The target is a bacterial protein containing a ParE-like toxin domain. The site considered here is a partly hydrophobic stretch of beta sheet, bordered by an arginine-bearing helix near the start of the chain and by the helix and short tail at its end.

Target sequence: MKSHATGRFWSRYRALPPPVQAQALKQYRLWLRDPTHPSLHFKPVGCLWSVRVTRSVRALGVRDGETMVWFWIGSHDEYERIIKE

Starting minibinder, 83 residues: QKLLTKTEFASSLVTINFRLTMALAQGLGTEEELVRQAVEKAKQAAARLTPDKQRQIEALLRRVRTADDFRDFVEAGSEVVLQ

Every structure and binding outcome in this ranked series of variants was predicted by computer, not measured.

In the starting model, the binder leaned mainly on its first helix. Lys6 reached the target's C-terminal end, Thr7 and Glu8 rested on target Leu48 and Cys47, respectively, and Val14 and Phe18 lay across the sheet. Arg19 paired with target Asp64, while Glu75, in the fourth helix, touched target Arg8. Each variant was made from, and compared with, the working design, meaning the best one so far.

The first design, Lys6Ser + Glu79Ile, was predicted to impair binding. Lys6 had hydrogen-bonded to the backbone of target Arg81 and Lys84 and lain against Ile82, whereas the short serine touched only target Glu85. Binder position 79 stayed marginal, which makes the lost lysine the likelier cause.

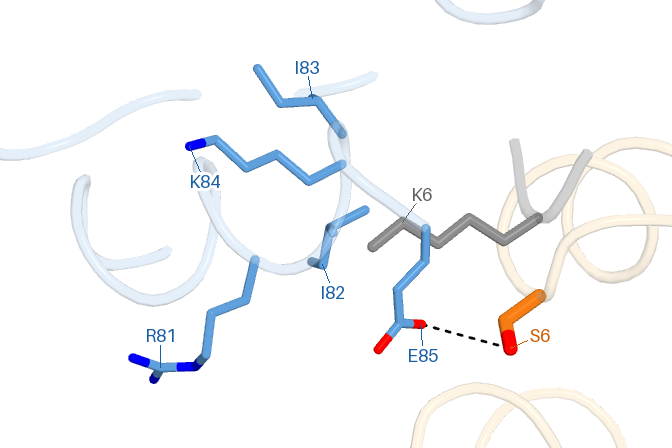
Lys6Ser beside target Arg81 through Glu85, with the old side chain in gray, the new one in orange and target residues in blue. Only one of the repeated predictions is pictured each time, with dashes for its possible hydrogen bonds; the text follows the consensus of the predictions, so the two can differ.

With Phe18Ile + Glu75Arg, computed binding went down sharply. The binder could no longer be placed reliably. Phe18 had covered target His4, Asp64, Thr67 and Val69, a patch isoleucine may be too small to span, and Arg75 would bring a positive charge toward target Arg8. Either could have contributed.

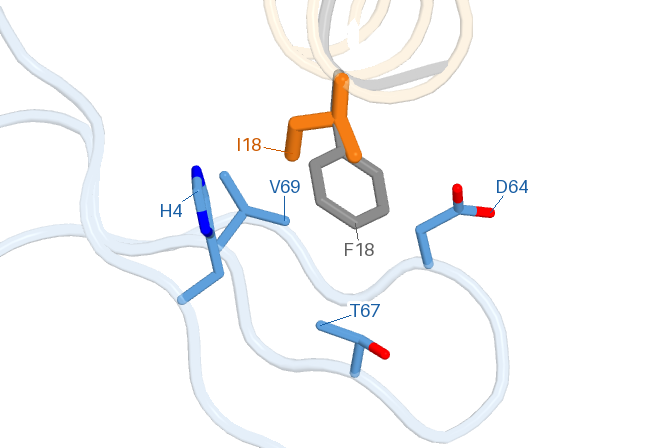
Phe18Ile laid onto the earlier pose, with target His4, Asp64, Thr67 and Val69.

The modelled interaction got weaker with Lys6Ser + Glu75Asp. Asp75 stayed against target Arg8 and formed a salt bridge with it, but Ser6 again gave up the lysine's hydrogen bonds. The new charge pair apparently could not cover that loss.

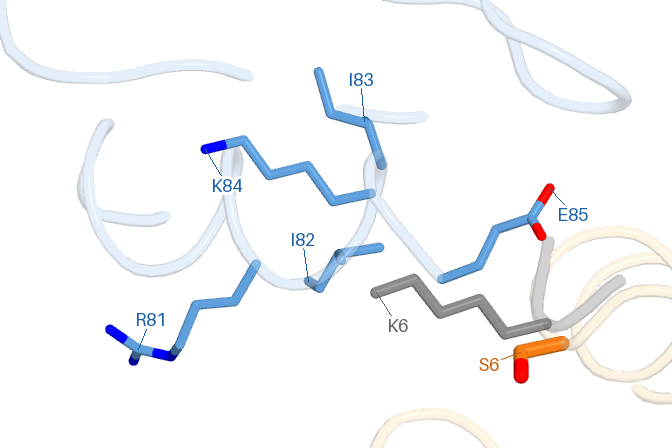
Lys6Ser near target Arg81, Ile82, Lys84 and Glu85.

Ser11Trp + Val14Trp made the modelled interface deteriorate badly, leaving no dependable binding geometry. Ser11 had grazed target Cys47, Leu48 and Val62, and Val14 had nestled against target Val62, Val69 and Phe71. Both positions face the sheet, where there was probably too little room for a pair of tryptophans.

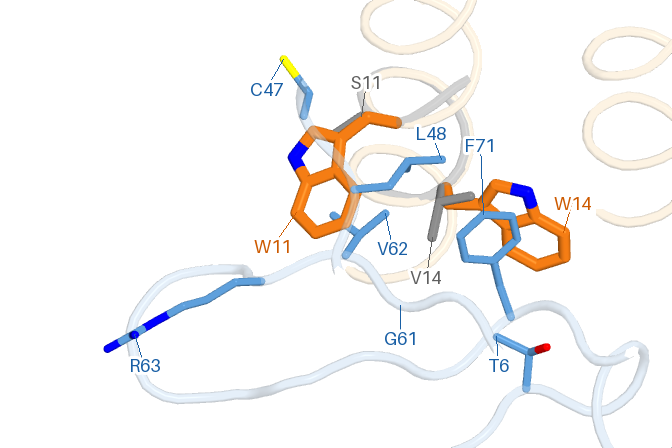
Ser11Trp + Val14Trp laid onto the earlier pose, near target Cys47, Leu48, Val62 and Phe71.

Computed binding went down with Thr15Lys + Arg19Asn. Lys15 made fuller contact with target Val62 than threonine had, but the short, neutral Asn19 only brushed target Asp64. Losing the arginine's salt bridge there may have outweighed the added packing.

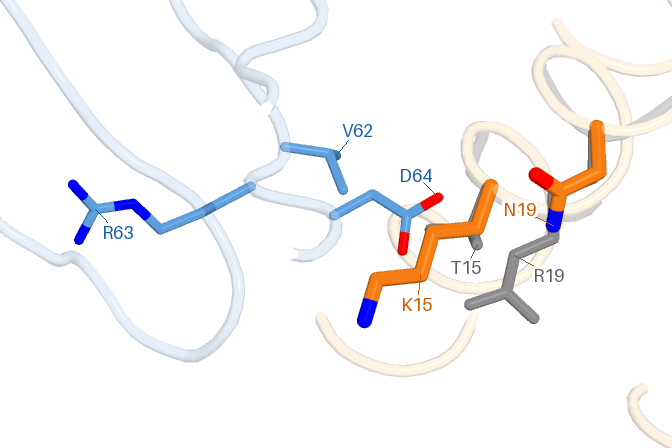
Thr15Lys + Arg19Asn beside target Val62, Arg63 and Asp64.

Lys6Arg + Thr7Asp weakened the modelled interaction, and the binder's placement became uncertain. Arginine keeps the lysine's charge but has a broader tip, while aspartate puts a charge where Thr7 had met the hydrophobic target Leu48. Their effects could not be separated.

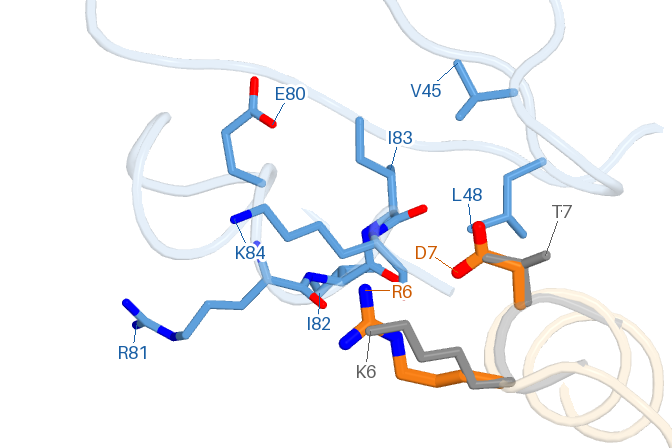
Lys6Arg + Thr7Asp laid onto the earlier pose, near target Leu48, Arg81, Ile82 and Lys84.

On its own, Lys6Ala was predicted to impair binding. Like serine, alanine touched target Glu85 and lost the bonds to the target backbone. New contacts from binder Thr7 and Leu82 did not compensate. This design isolates the lysine's contribution, which plausibly comes from offering a positive charge to the exposed carbonyls at the end of a target helix.

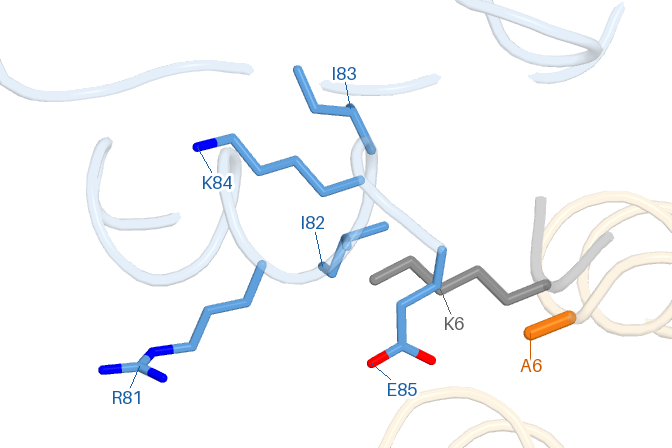
Lys6Ala with target residues Arg81 through Glu85.

The modelled interface deteriorated with Phe18Leu. Leucine still met target Asp64, Thr67 and Val69 but no longer reached His4. Hydrophobicity alone seems insufficient here, where a flat ring can cover more of the sheet.

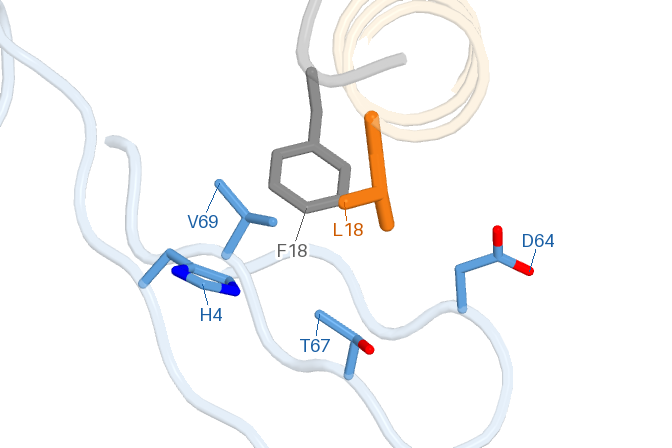
Phe18Leu against target His4, Asp64, Thr67 and Val69.

Glu8Tyr left computed binding about the same and was not kept. Tyrosine rested on target Cys47 just as glutamate had, and binder Thr7 gained a hydrogen bond to that cysteine's backbone. The binder does not appear to need a negative charge at position 8.

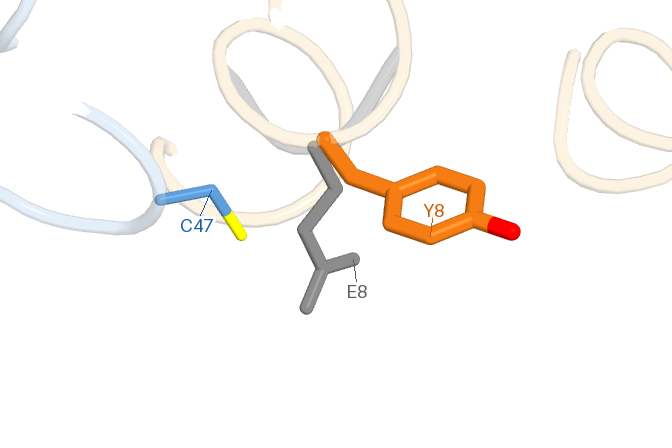
Glu8Tyr next to target Cys47.

With Phe18Met, the modelled interaction got much weaker, and no trustworthy pose emerged. Methionine is hydrophobic but flexible, so it may lack the rigid surface that the ring presented to the sheet. There were no reliable contacts to explain why it fared worse than leucine.

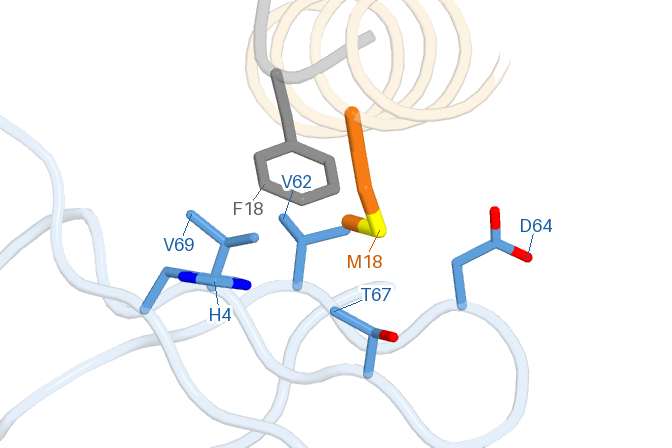
Phe18Met with target His4, Val62, Asp64, Thr67 and Val69.

Ser11Ala + Leu82Val was predicted to improve binding and became the working design. Ala11 settled against target Val62, which serine had only skimmed, while binder residue 82 remained in glancing contact with target Ile82. Nearby, Lys6 and Thr7 rearranged their hydrogen bonds to the target's C-terminal end. Removing a hydroxyl from a hydrophobic patch is a reasonable explanation, though neither replacement was tested alone.

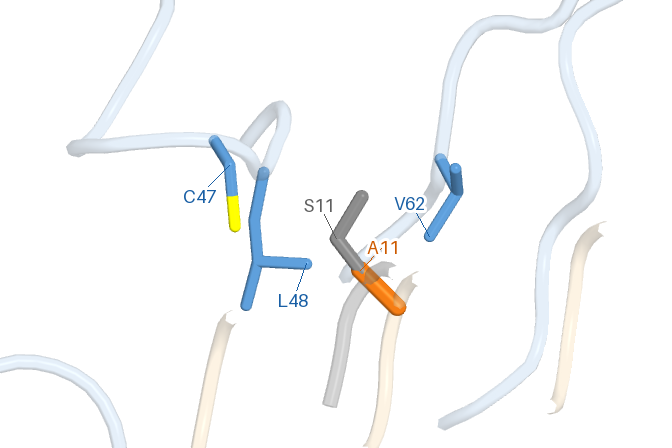
Ser11Ala facing target Cys47, Leu48 and Val62.

Computed binding fell steeply with Phe18His + Glu75Tyr. His18 touched target Asp64 and Val69 but lost His4 and Thr67, and binder Ala11 came away from target Val62. Tyr75 hydrogen-bonded to the backbone of target Gly7 and Arg8, at the cost of a negative charge. Both the smaller, more polar ring at 18 and that missing charge may have mattered.

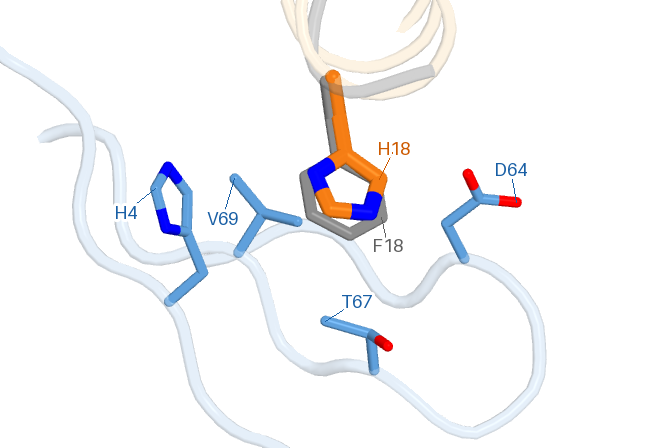
Phe18His among target His4, Asp64, Thr67 and Val69.

Ala10Ile made the modelled interaction much stronger and was carried forward. Alanine had made no consistent contact, whereas isoleucine reached from the first helix to target Phe71. Binder Lys6 also gained hydrogen bonds to the backbone of target Arg81 and Ile82. Although some contacts elsewhere were lost, the branched side chain probably filled a hydrophobic gap and seated the helix more snugly.

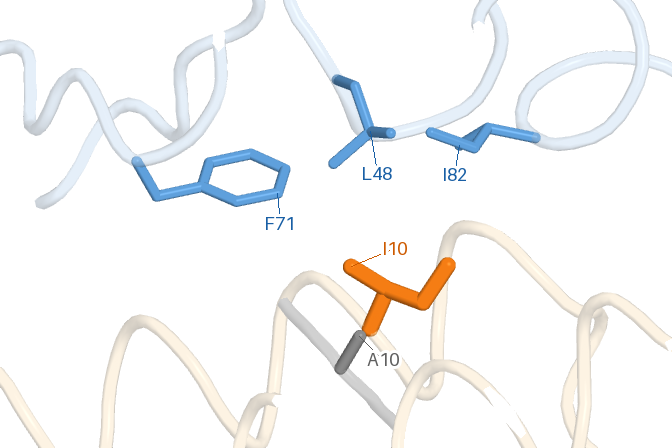
Ala10Ile beside target Leu48, Phe71 and Ile82.

Lys6Phe + Glu8Lys was predicted to impair binding severely. Phe6, whose ring cannot replace the lysine's hydrogen bonds, touched target Glu85 instead of engaging Arg81, Ile82 and Lys84. Binder Lys8 kept the contact with target Cys47. The contacts point to position 6, although the charge reversal could have added to the damage.

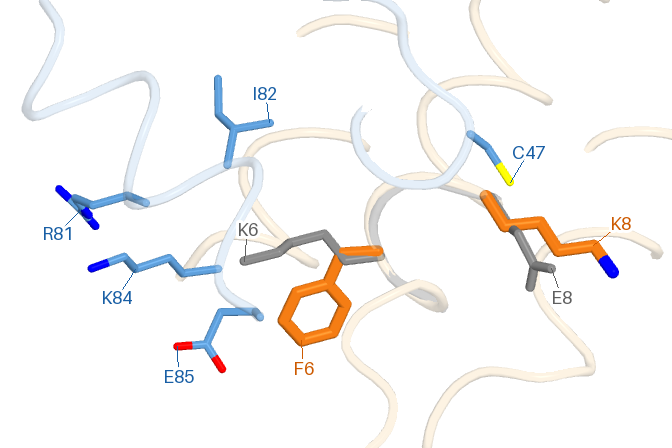
Lys6Phe + Glu8Lys near target Cys47, Arg81, Ile82, Lys84 and Glu85.

The modelled interface deteriorated greatly with Ile10Gly + Val14Leu, and the binder had no well-defined position. Glycine removes the side chain that had met target Phe71 and tends to destabilize helices. Leucine may also have been an awkward fit in the space Val14 had occupied.

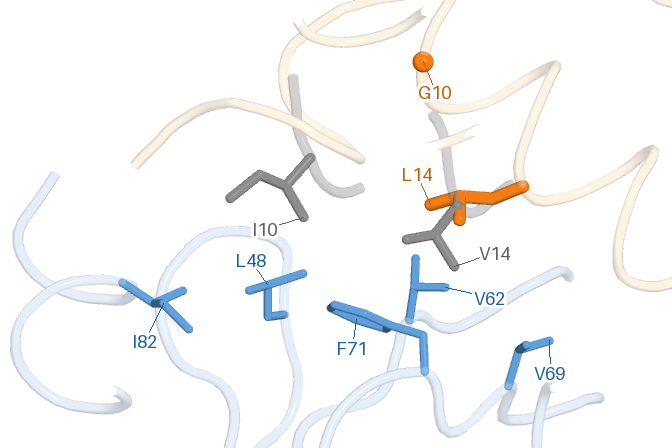
Ile10Gly + Val14Leu with target Leu48, Val62, Val69, Phe71 and Ile82.

Thr7Trp + Glu75Trp sent computed binding far down. Trp7 made broad contact with target Leu48, Leu60, Phe71 and Ile82, but the binder shifted and Lys6 lost its bonds to target Arg81 and Ile82. Trp75 also gave up the glutamate's salt bridges with target Arg8 and Arg12. The extra bulk seems to have cost more in polar interactions than it gained in packing.

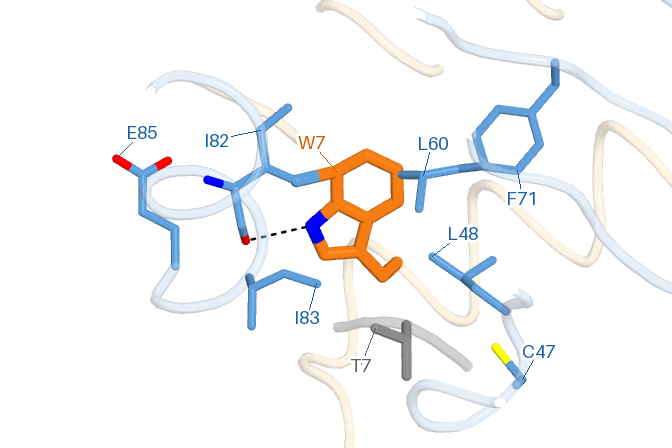
Thr7Trp among target Cys47, Leu48, Leu60, Phe71 and Ile82.

With Arg71Glu + Ser78Arg, the modelled interface improved, and both replacements entered the working design. Neither of these fourth-helix positions had been in steady contact before. Glu71 now formed a salt bridge with target Arg8 and hydrogen-bonded to its backbone, and binder Asp68 engaged the same arginine. Arg78 leaned on target Ile82, though close to the like charge of target Arg12. Better charge matching around target Arg8 is the likely benefit, but the result belongs to the pair.

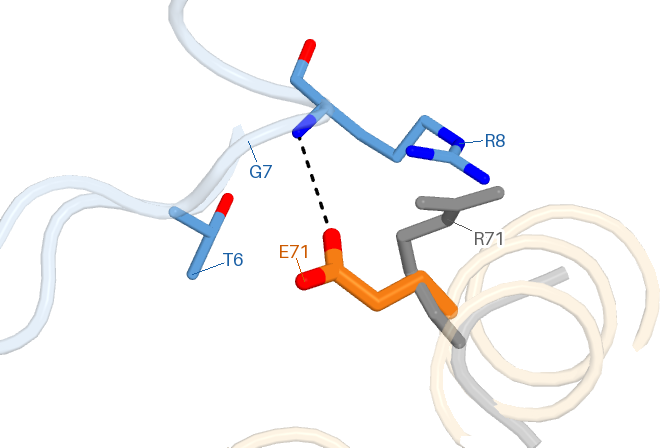
Arg71Glu near target Thr6, Gly7 and Arg8.

The modelled interaction got weaker with Val14Gly. Valine had fitted against target Val62, Val69 and Phe71, while glycine kept only a faint contact with Val62. Binder Ala11 also traded target Val62 for Cys47. Together with the designs carrying larger residues here, this suggests that valine is about the size this spot accommodates.

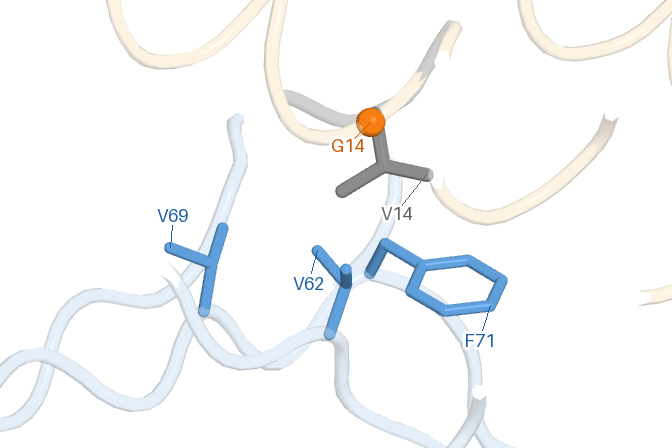
Val14Gly opposite target Val62, Val69 and Phe71.

Thr7Val made no appreciable difference to computed binding, so threonine stayed. The similarly shaped valine kept the contacts with target Cys47 and Leu48 but lost the hydrogen bond to the cysteine's backbone, and binder Thr15 lost touch with target Asp64. At position 7, shape appears to count for more than the hydroxyl.

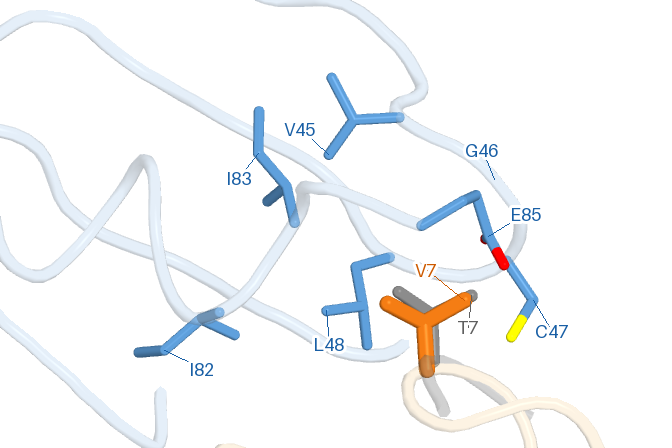
Thr7Val near target Cys47, Leu48, Ile82 and Glu85.

The best design overall carried Ala10Ile + Ser11Ala + Arg71Glu + Ser78Arg + Leu82Val. Its predicted binding was far stronger than that of the start, and its interface was modelled with confidence.

Final sequence: QKLLTKTEFIASLVTINFRLTMALAQGLGTEEELVRQAVEKAKQAAARLTPDKQRQIEALLRRVRTADDFEDFVEAGREVVVQ

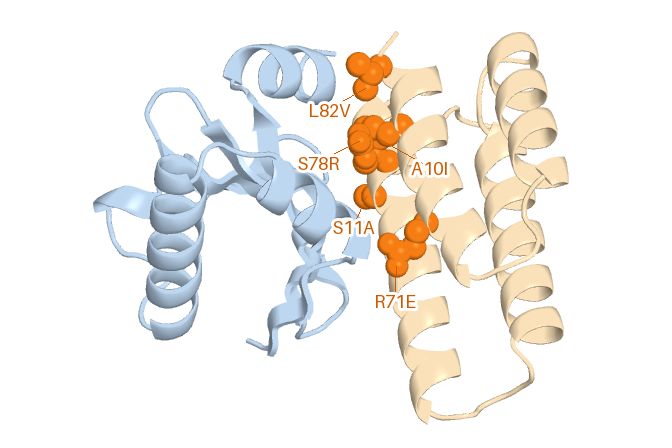
The final complex, with the target in pale blue, the binder in pale orange and side chains that differ from the start as orange spheres.

For this target, the predictions favor a binder helix with a closely fitted hydrophobic face. That means a branched isoleucine at 10 against target Leu48 and Phe71, a small alanine at 11 against target Val62, and valine at 14 against target Val62, Val69 and Phe71. At 18 they favor phenylalanine, which spanned the sheet to target His4 and outperformed both leucine and methionine.

Around that core, they favor matched polar groups. Binder Lys6 bonds to the backbone at the target's C-terminal end, and Arg19 pairs with target Asp64. On the fourth helix, the acidic Asp68, Glu71, Asp72 and Glu75 meet target Arg8 and Arg12. The evidence is most direct for Lys6, since the others were changed only in combinations or not at all. There was some latitude at binder positions 7 and 8, which accepted valine and tyrosine, respectively.

The predictions argue against removing Lys6 or Phe18, or stripping the hydrophobic face down to glycine. Less directly, they also discourage crowding binder positions 7, 11 and 14 with tryptophan and giving up the negative charge at 75.